# Mutating a minibinder against an XRE family regulator

The target is an XRE family transcriptional regulator from Akkermansia.

Target sequence: MSKVPHMEEPLVDILQLGRWMAENHISRSALASAIGMNRSAIDNYFVRKKLSRHAQILIKRFMEGQEAVGGAPHEISSLITVPLSNRVLNLAMKAAVRQNLTMEEFLSRAVEAAAKNLTDGEDGAQ

Starting binder: STRTYVIRFEFQGEPRTLTVRFRPDGTVDLETDREPDEEMRRLQIAFLRELAREVGDFSVKVN

Predicted starting complex, target first:
């Protein structure tokens, strides 16, 4: 067994990383994006139960950013940006009032309708 | 100022959240509680289309 101890403390253990990711709902793809690596590289680290020193530095920095400021790399969440008119919020609020709904209820109905459309579309739509 | 709404819903048997931000520049940001898979991305796009239908015409650019 050939171990080279570092002069510094261990930065990140692979088991610790796995638990932290599960607790914080961080996927392997999100981690890969955050530290600039391919998803397959992350998968290999978990298969081999072994992190390179370089990966440990990047991962530790990412974990610290998540804890300290919440300013972690934005790429761990998919962001879809749609250019709408500056009126879109006001129109949505008017639509909610017209239906006697709060904005949360209005938007929730839109999410439910979207989910139903996907299911119905799979049943036979082209 | 940005107006933010957090929507809780069930998706594929799991509780999920969708955060909807209406930004002052006229953009709408969608953020999920975890990295979206292909099915969640389809839901996000379908949601934008439903929102557009309710509030007026706009084009949704999809990948």
């Amino acid at each position: 067994m050939s171990k080279v101890p570092h002069m510094e403390e261990p930065l990140v253990d692979i088991l610790q990383l796995g638990r932290w990711m599960a607790e914080n709902h961080i996927s392997r793809s999100a981690l890969a994006s955050a530290i600039g690596m391919n998803r397959s590289a992350i998968d290999n680290y978990f298969v081999r139960k072994k992190l390179s020193r370089h990966a440990q530095i990047l991962i530790k920095r990412f974990m610290e950013g998540q804890e300290a400021v919440g300013g972690a790399p934005h790429e761990i969440s998919s962001l879809i940006t749609v250019p709408l008119s500056n009126r879109v919020l006001n129109l949505a609020m008017k639509a909610a009032v017209r239906q006697n709904l709060t904005m949360e209820e209005f938007l929730s109905r839109a999410v439910e309708a979207a989910a139903k459309n996907l299911t119905d579309g799979e049943d036979g739509a082209q | 100022s940005t107006r933010t709404y957090v929507i809780r819903f069930e998706f594929q048997g799991e509780p999920r959240t969708l955060t909807v931000r209406f930004r002052p520049d006229g953009t709408v940001d969608l953020e999920t509680d975890r990295e979206p898979d292909e099915e969640m991305r389809r839901l996000q796009i379908a949601f934008l289309r439903e929102l557009a239908r309710e509030v007026g015409d706009f084009s949704v650019k999809v990948n």

All structures and outcomes here are computed predictions, not laboratory measurements.

## Trial 1: Q44M/V55I

Q44M/V55I outperforms the starting design in silico and becomes the incumbent. On the binder's helix, Met44 still meets target Ile80, while the larger Ile55 reaches target Val88 as well as Leu91 and Ala92. Fuller hydrophobic contact may explain the gain, though neither mutation is tested alone.

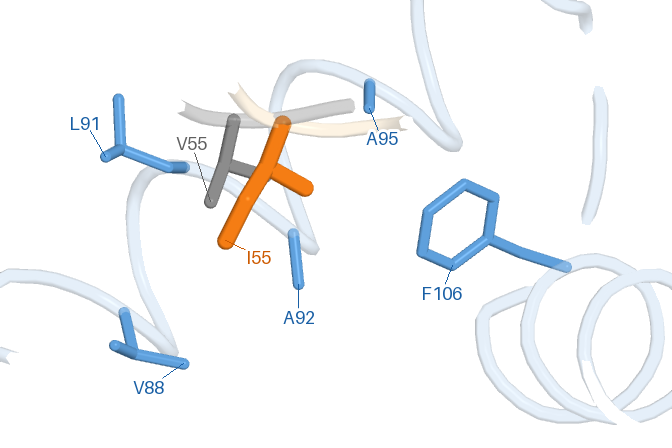
V55I beside target Val88, Leu91 and Ala92, with the old side chain gray, the new one orange and target residues blue. These views use one predicted model apiece and draw its polar contacts as dashes; the text goes by what most predictions agree on, which may be fewer bonds.

## Trial 2: R41S/R42V

R41S/R42V ranks lower than the incumbent. Binder helix position 41 has no stable target contact either way, and Val42 touches target Leu118 as arginine did. The contacts do not explain the drop.

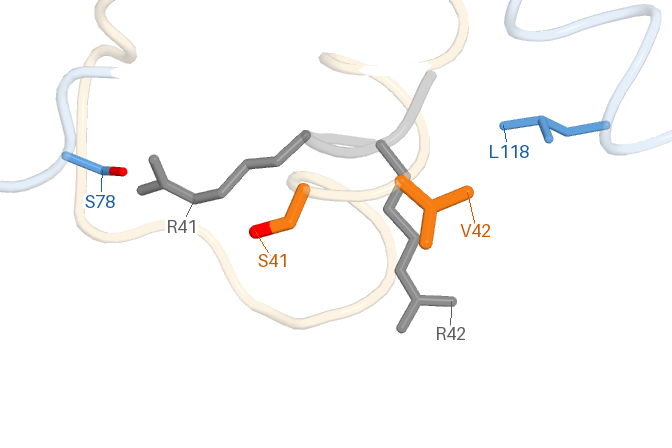
R41S/R42V with target Ser78 and Leu118.

## Trial 3: L30M/F58D

L30M/F58D leaves the ranking about level and is not kept. Met30, on the binder's third strand, retains the backbone hydrogen bond to target Ile80 and adds packing there. Binder loop residue 58 gives up target Leu84 and Val88, so gain and loss may cancel.

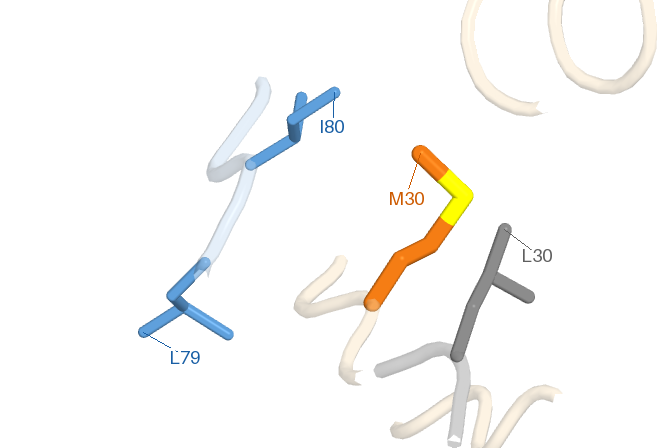
L30M beside target Leu79 and Ile80.

## Trial 4: I7V/V28L/D29E/L51F

I7V/V28L/D29E/L51F ranks higher and takes over as incumbent. Where binder Leu51 met only target Phe106, Phe51 also reaches Val88, Ala92 and Leu107, plausibly filling a hydrophobic hollow between target helices.

On the binder's strands, Val7 trades target Glu104 for Val111, Leu28 keeps its predecessor's contacts, and Glu29 loses a hydrogen bond to target Thr81. The ring is an attractive explanation, but credit belongs to the set.

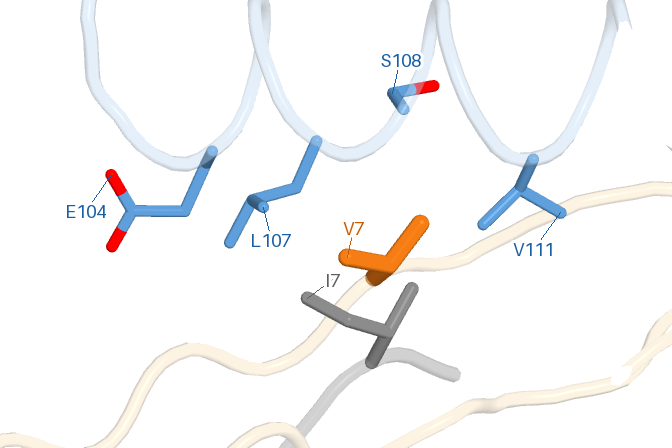
I7V among target Glu104, Leu107, Ser108 and Val111.

## Trial 5: T32V/D33N/M44Q

T32V/D33N/M44Q outperforms the incumbent in silico and is carried forward. The binder's restored Gln44 stays against target Ile80 and hydrogen-bonds to the backbone of Ser78, a job that suits an amide better than methionine. Binder Val32 preserves backbone pairing with target Ser78, and loop residue Asn33 grazes target residues 75–77. Together they may secure this end of the target strand.

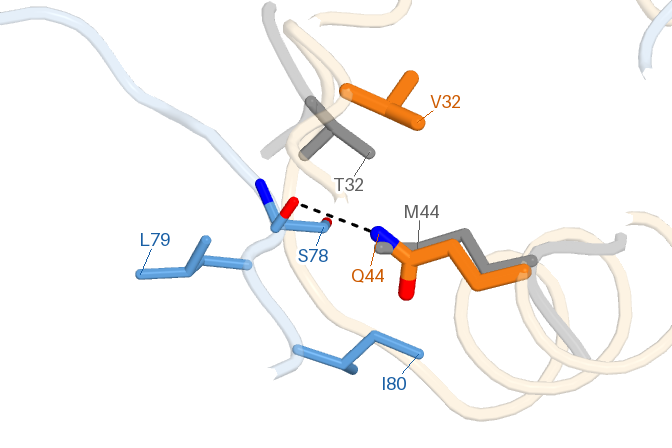
M44Q and T32V near target Ser78, Leu79 and Ile80, with the old binder overlaid on the new pose.

## Trial 6: V6D/E35Y/M40Q/F47M

V6D/E35Y/M40Q/F47M ranks far lower, and the binder cannot be placed reliably. In the incumbent, Glu35 and Met40 contact target Ser78, and Phe47 lies against target Leu107, Ala110 and Val111. Losing that ring could hurt, as could putting aspartate, a poor strand former, in the binder's first strand.

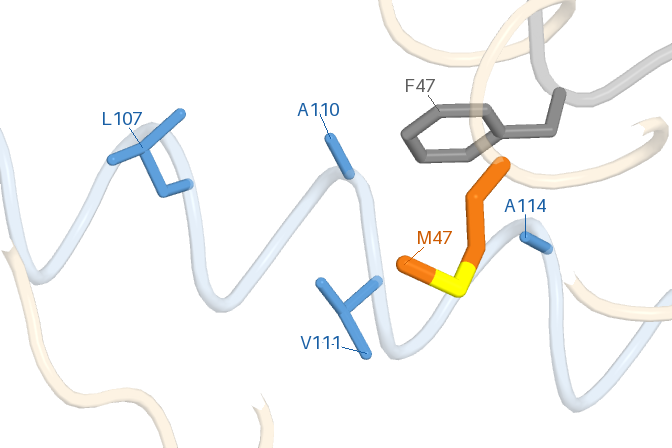
F47M with target Leu107, Ala110, Val111 and Ala114.

## Trial 7: T4Q/E35H/E50G

T4Q/E35H/E50G underperforms badly in silico, leaving no trustworthy model of the complex. Binder Thr4 had no lasting target contact, but Glu50 lay along target Ala110, Ala113 and Ala114. Glycine removes that side chain and may loosen the binder's helix; the loop mutation at 35 could also contribute.

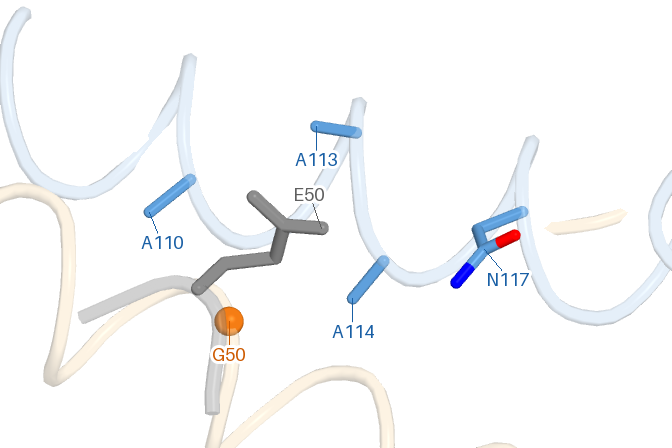
E50G overlaid on the earlier pose, near target Ala110, Ala113, Ala114 and Asn117.

## Trial 8: V6Q/V32H

With V6Q/V32H, the design ranks far lower. Binder His32 keeps the pairing with target Ser78 and adds a backbone hydrogen bond to Ser77, while binder position 6 remains peripheral. The contacts hardly explain so large a fall, though replacing strand-favoring valines might weaken the binder's sheet.

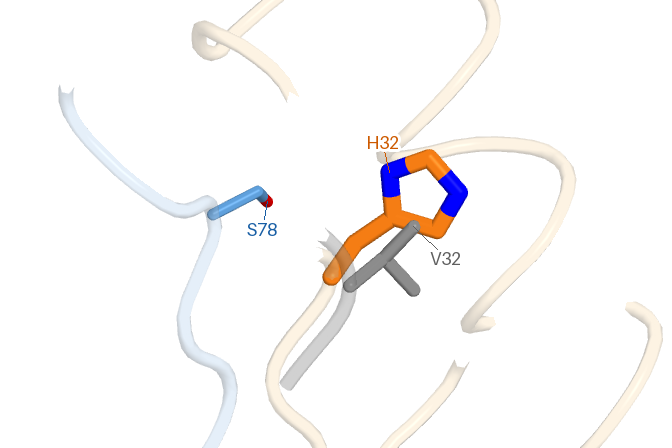
V32H beside target Ser78.

## Trial 9: F9I/V20W/E31H/F51L

F9I/V20W/E31H/F51L ranks far below the incumbent, with no dependable placement on the target. The binder loses the rings that covered target Val111 and the hollow by Phe106, plus the glutamate that bonded to target Ser77. Tryptophan may also crowd the spot where binder Val20 met target Leu107.

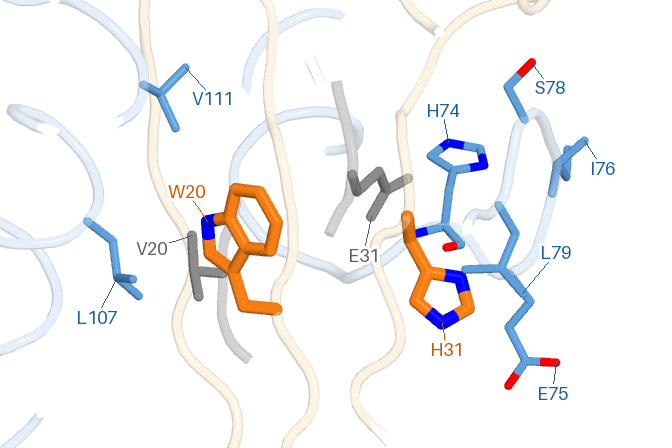
E31H and V20W with target residues including Ile76, Leu79, Leu107 and Val111.

## Trial 10: F11R/E35W/R42K/E50D

F11R/E35W/R42K/E50D underperforms by a wide margin in silico. Binder residue 11 exchanges hydrophobic contact with target Ala115 and Leu118 for a salt bridge to Glu122. The shorter binder Asp50 bonds to the backbone of target Ala114 but stops covering the alanine patch, and binder residues 34 and 35 lose their bonds to target Ser78. The new polar contacts apparently cannot compensate.

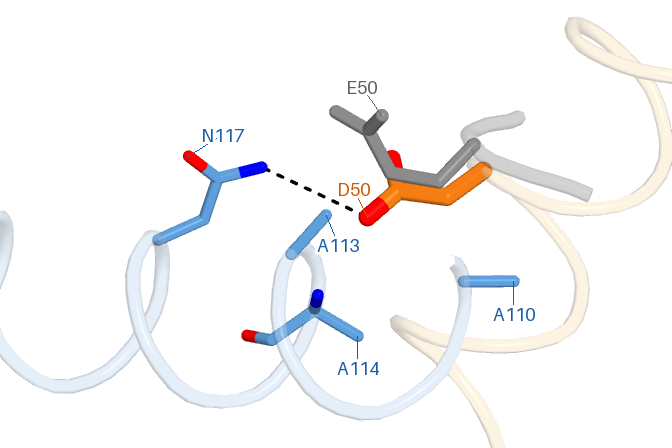
E50D beside target Ala110, Ala113, Ala114 and Asn117.

## Trial 11: V20F/E29D/F47L

V20F/E29D/F47L lands far lower in the ranking. Binder Phe20 adds target Val111, and binder Asp29 recovers the bond to target Thr81. On the binder's helix, residue 47 loses target Leu107 and picks up Ala114. A ring on the sheet may be no substitute for one on the helix.

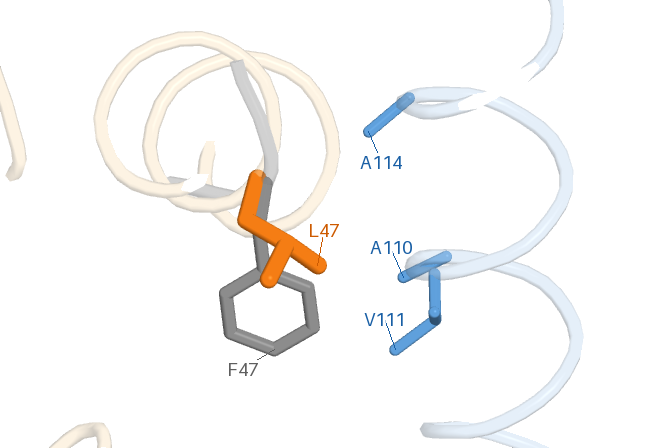
F47L near target Ala110, Val111 and Ala114, with the old binder overlaid on the new pose.

## Trial 12: V32T/I55P

V32T/I55P underperforms heavily in silico, and the binder shifts on the target. Its Thr32 maintains backbone pairing, but Pro55 loses target Ala92 and Phe106 while gaining Val88. Proline lacks the backbone NH used in helical hydrogen bonds, so a distorted helix is a plausible cause.

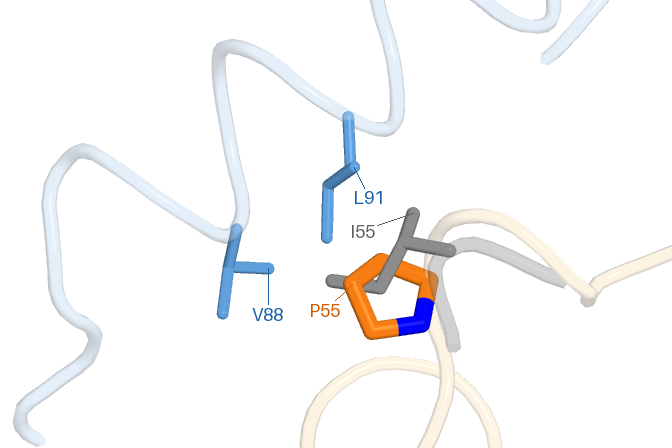
I55P near target Val88 and Leu91, with the old binder overlaid on the new pose.

## Trial 13: F11S/P36K/E39D

F11S/P36K/E39D ranks far lower. Binder Phe11 covered target Ala115 and Leu118, binder Pro36 rested on target Ser78, and binder Glu39 skimmed target Leu118; no replacement holds a contact. Binder Arg34 also loses its backbone bonds to target Ser78, perhaps because the loop slackens without proline.

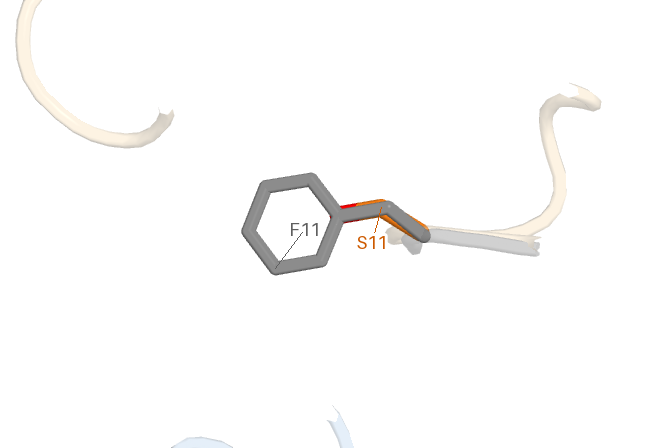
F11S, with the old binder overlaid on the new pose and no target residue near enough to draw.

## Trial 14: V6E/E35P/L48A/D57E

V6E/E35P/L48A/D57E underperforms in silico. In the binder's loops, Pro35 forfeits the backbone bond to target Ser78, and Glu57 loses the salt bridge to target Arg87 despite keeping the charge. Binder Ala48 still touches target Val82 but offers less hydrophobic surface. Any of these could contribute.

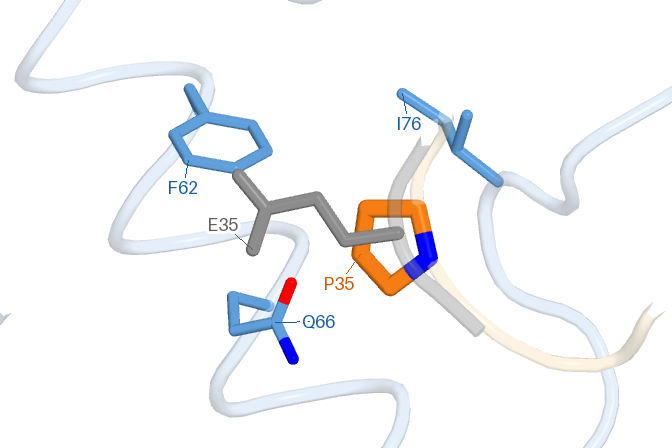
E35P with target Phe62, Gln66 and Ile76, the old binder overlaid on the new pose.

## Trial 15: V6I/E29D/L30F/I55V

V6I/E29D/L30F/I55V ranks below the incumbent. Binder Asp29 bonds to target Thr81, binder Phe30 adds target Val82, and binder Val55 keeps isoleucine's partners. Elsewhere, binder Thr27 and Phe47 lose target Thr81 and Leu107, respectively. These mixed changes offer no clear explanation.

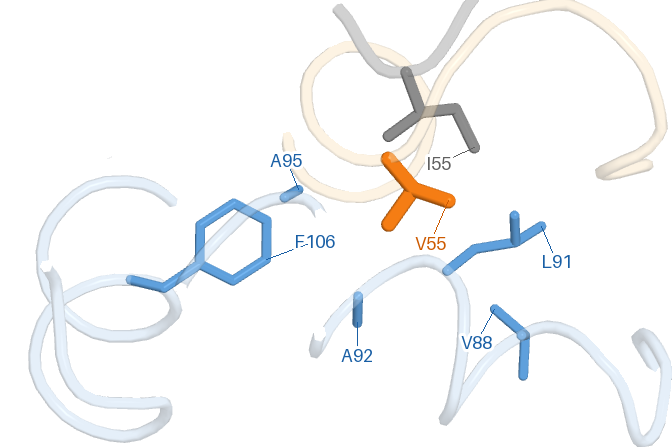
I55V among target Val88, Leu91, Ala92 and Phe106.

## Trial 16: V7I/V32T/Q44Y/F51L

The incumbent outperforms V7I/V32T/Q44Y/F51L in silico. Binder Ile7 gains target Leu107 and binder Tyr44 keeps the bond to target Ser78, but the binder's loop loses bonds there. Binder Leu51 retreats to target Phe106 alone, consistent with the hollow preferring a larger side chain.

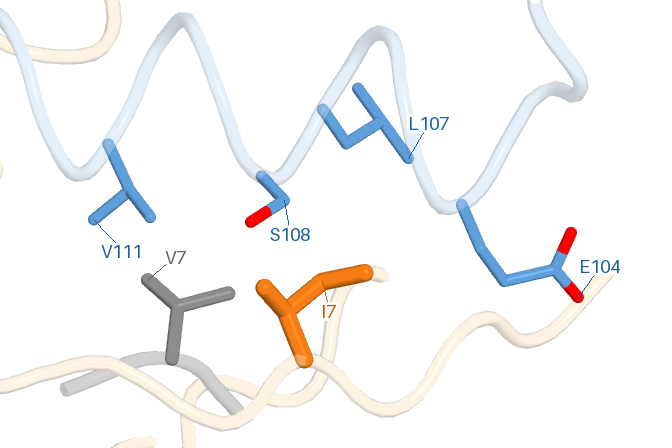
V7I among target Glu104, Leu107, Ser108 and Val111.

## Trial 17: M40I/Q44H

M40I/Q44H roughly ties with the incumbent, which stays. Binder Ile40 still rests on target Ser78, and binder His44 hydrogen-bonds to that serine while touching target Ile80. The replacements seem to do similar jobs, although the binder's loop loses some bonding to the serine.

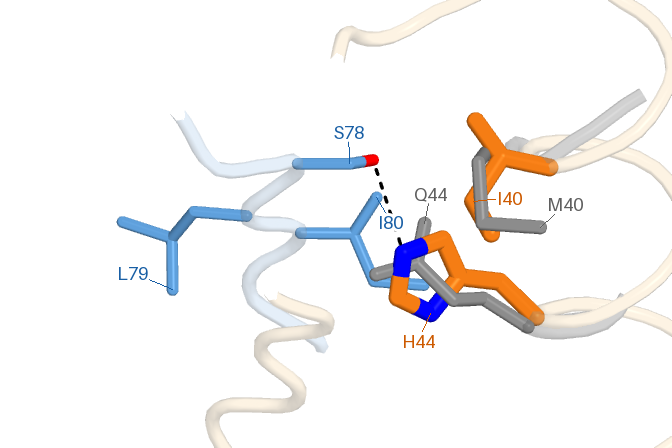
Q44H and M40I near target Ser78, Leu79 and Ile80.

## Trial 18: V7F/Q44H/V60F

V7F/Q44H/V60F ranks far lower. Binder Phe7 trades target Glu104 for Leu107 and Val111, and binder Phe60 adds target Val82. Meanwhile, binder residue 44 loses its bond to target Ser78. Since His44 is tolerated alongside Ile40, crowding by the new rings seems the likelier cause.

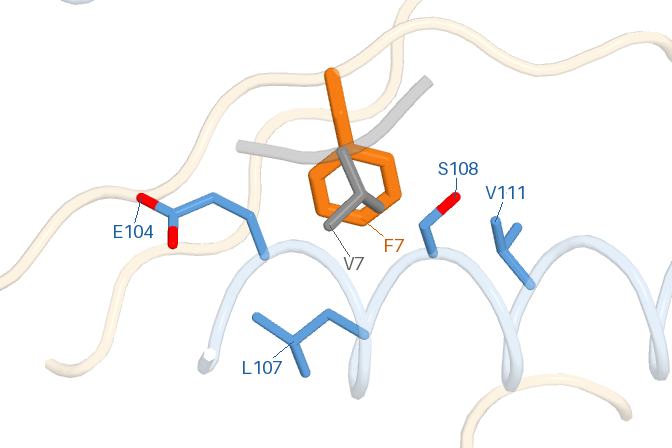
V7F among target Glu104, Leu107, Ser108 and Val111.

## The resulting design

The overall best comes from trial 5 and ranks far higher than the start. It carries I7V/V28L/D29E/T32V/D33N/L51F/V55I, and its interface is predicted with confidence.

Final binder: STRTYVVRFEFQGEPRTLTVRFRPDGTLELEVNREPDEEMRRLQIAFLREFAREIGDFSVKVN

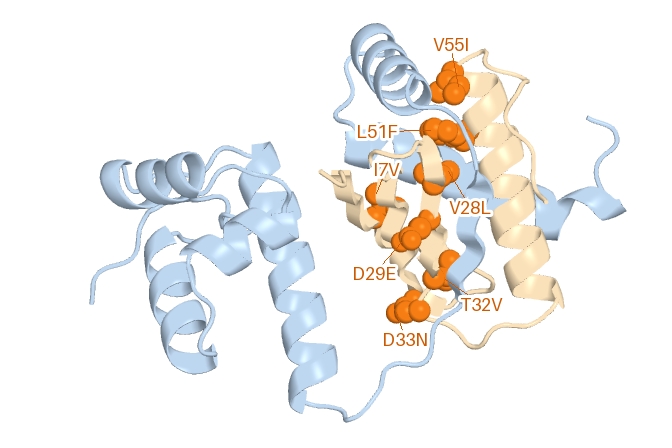
The final complex, with the target pale blue, the binder pale orange and side chains that differ from the start as orange spheres.

## What this target wants

The predictions favor a binder strand that pairs with the target's backbone: binder residues 26, 28, 30 and 32 meet target Leu84, Val82, Ile80 and Ser78. Near that serine, they favor preserving the binder's 34–36 loop and placing a hydrogen-bonding side chain, such as glutamine, at 44.

Against the target's helices, the favored surface is mostly hydrophobic. Binder Phe51 and Ile55 cover the region around target Ala92 and Phe106, binder Phe9 and Phe47 meet target Val111, and binder Phe11 and Leu43 reach target Ala115 and Leu118. Among charged residues, binder Glu50 lies along the target's alanine patch, and binder Asp57 pairs with target Arg87.

Because mutations come in groups, individual warnings are tentative. Still, the predictions argue against replacing those phenylalanines, putting glycine or proline at binder helix positions 50 or 55, or adding bulky rings at sheet positions 7 and 20. A new contact alone does not ensure a higher rank.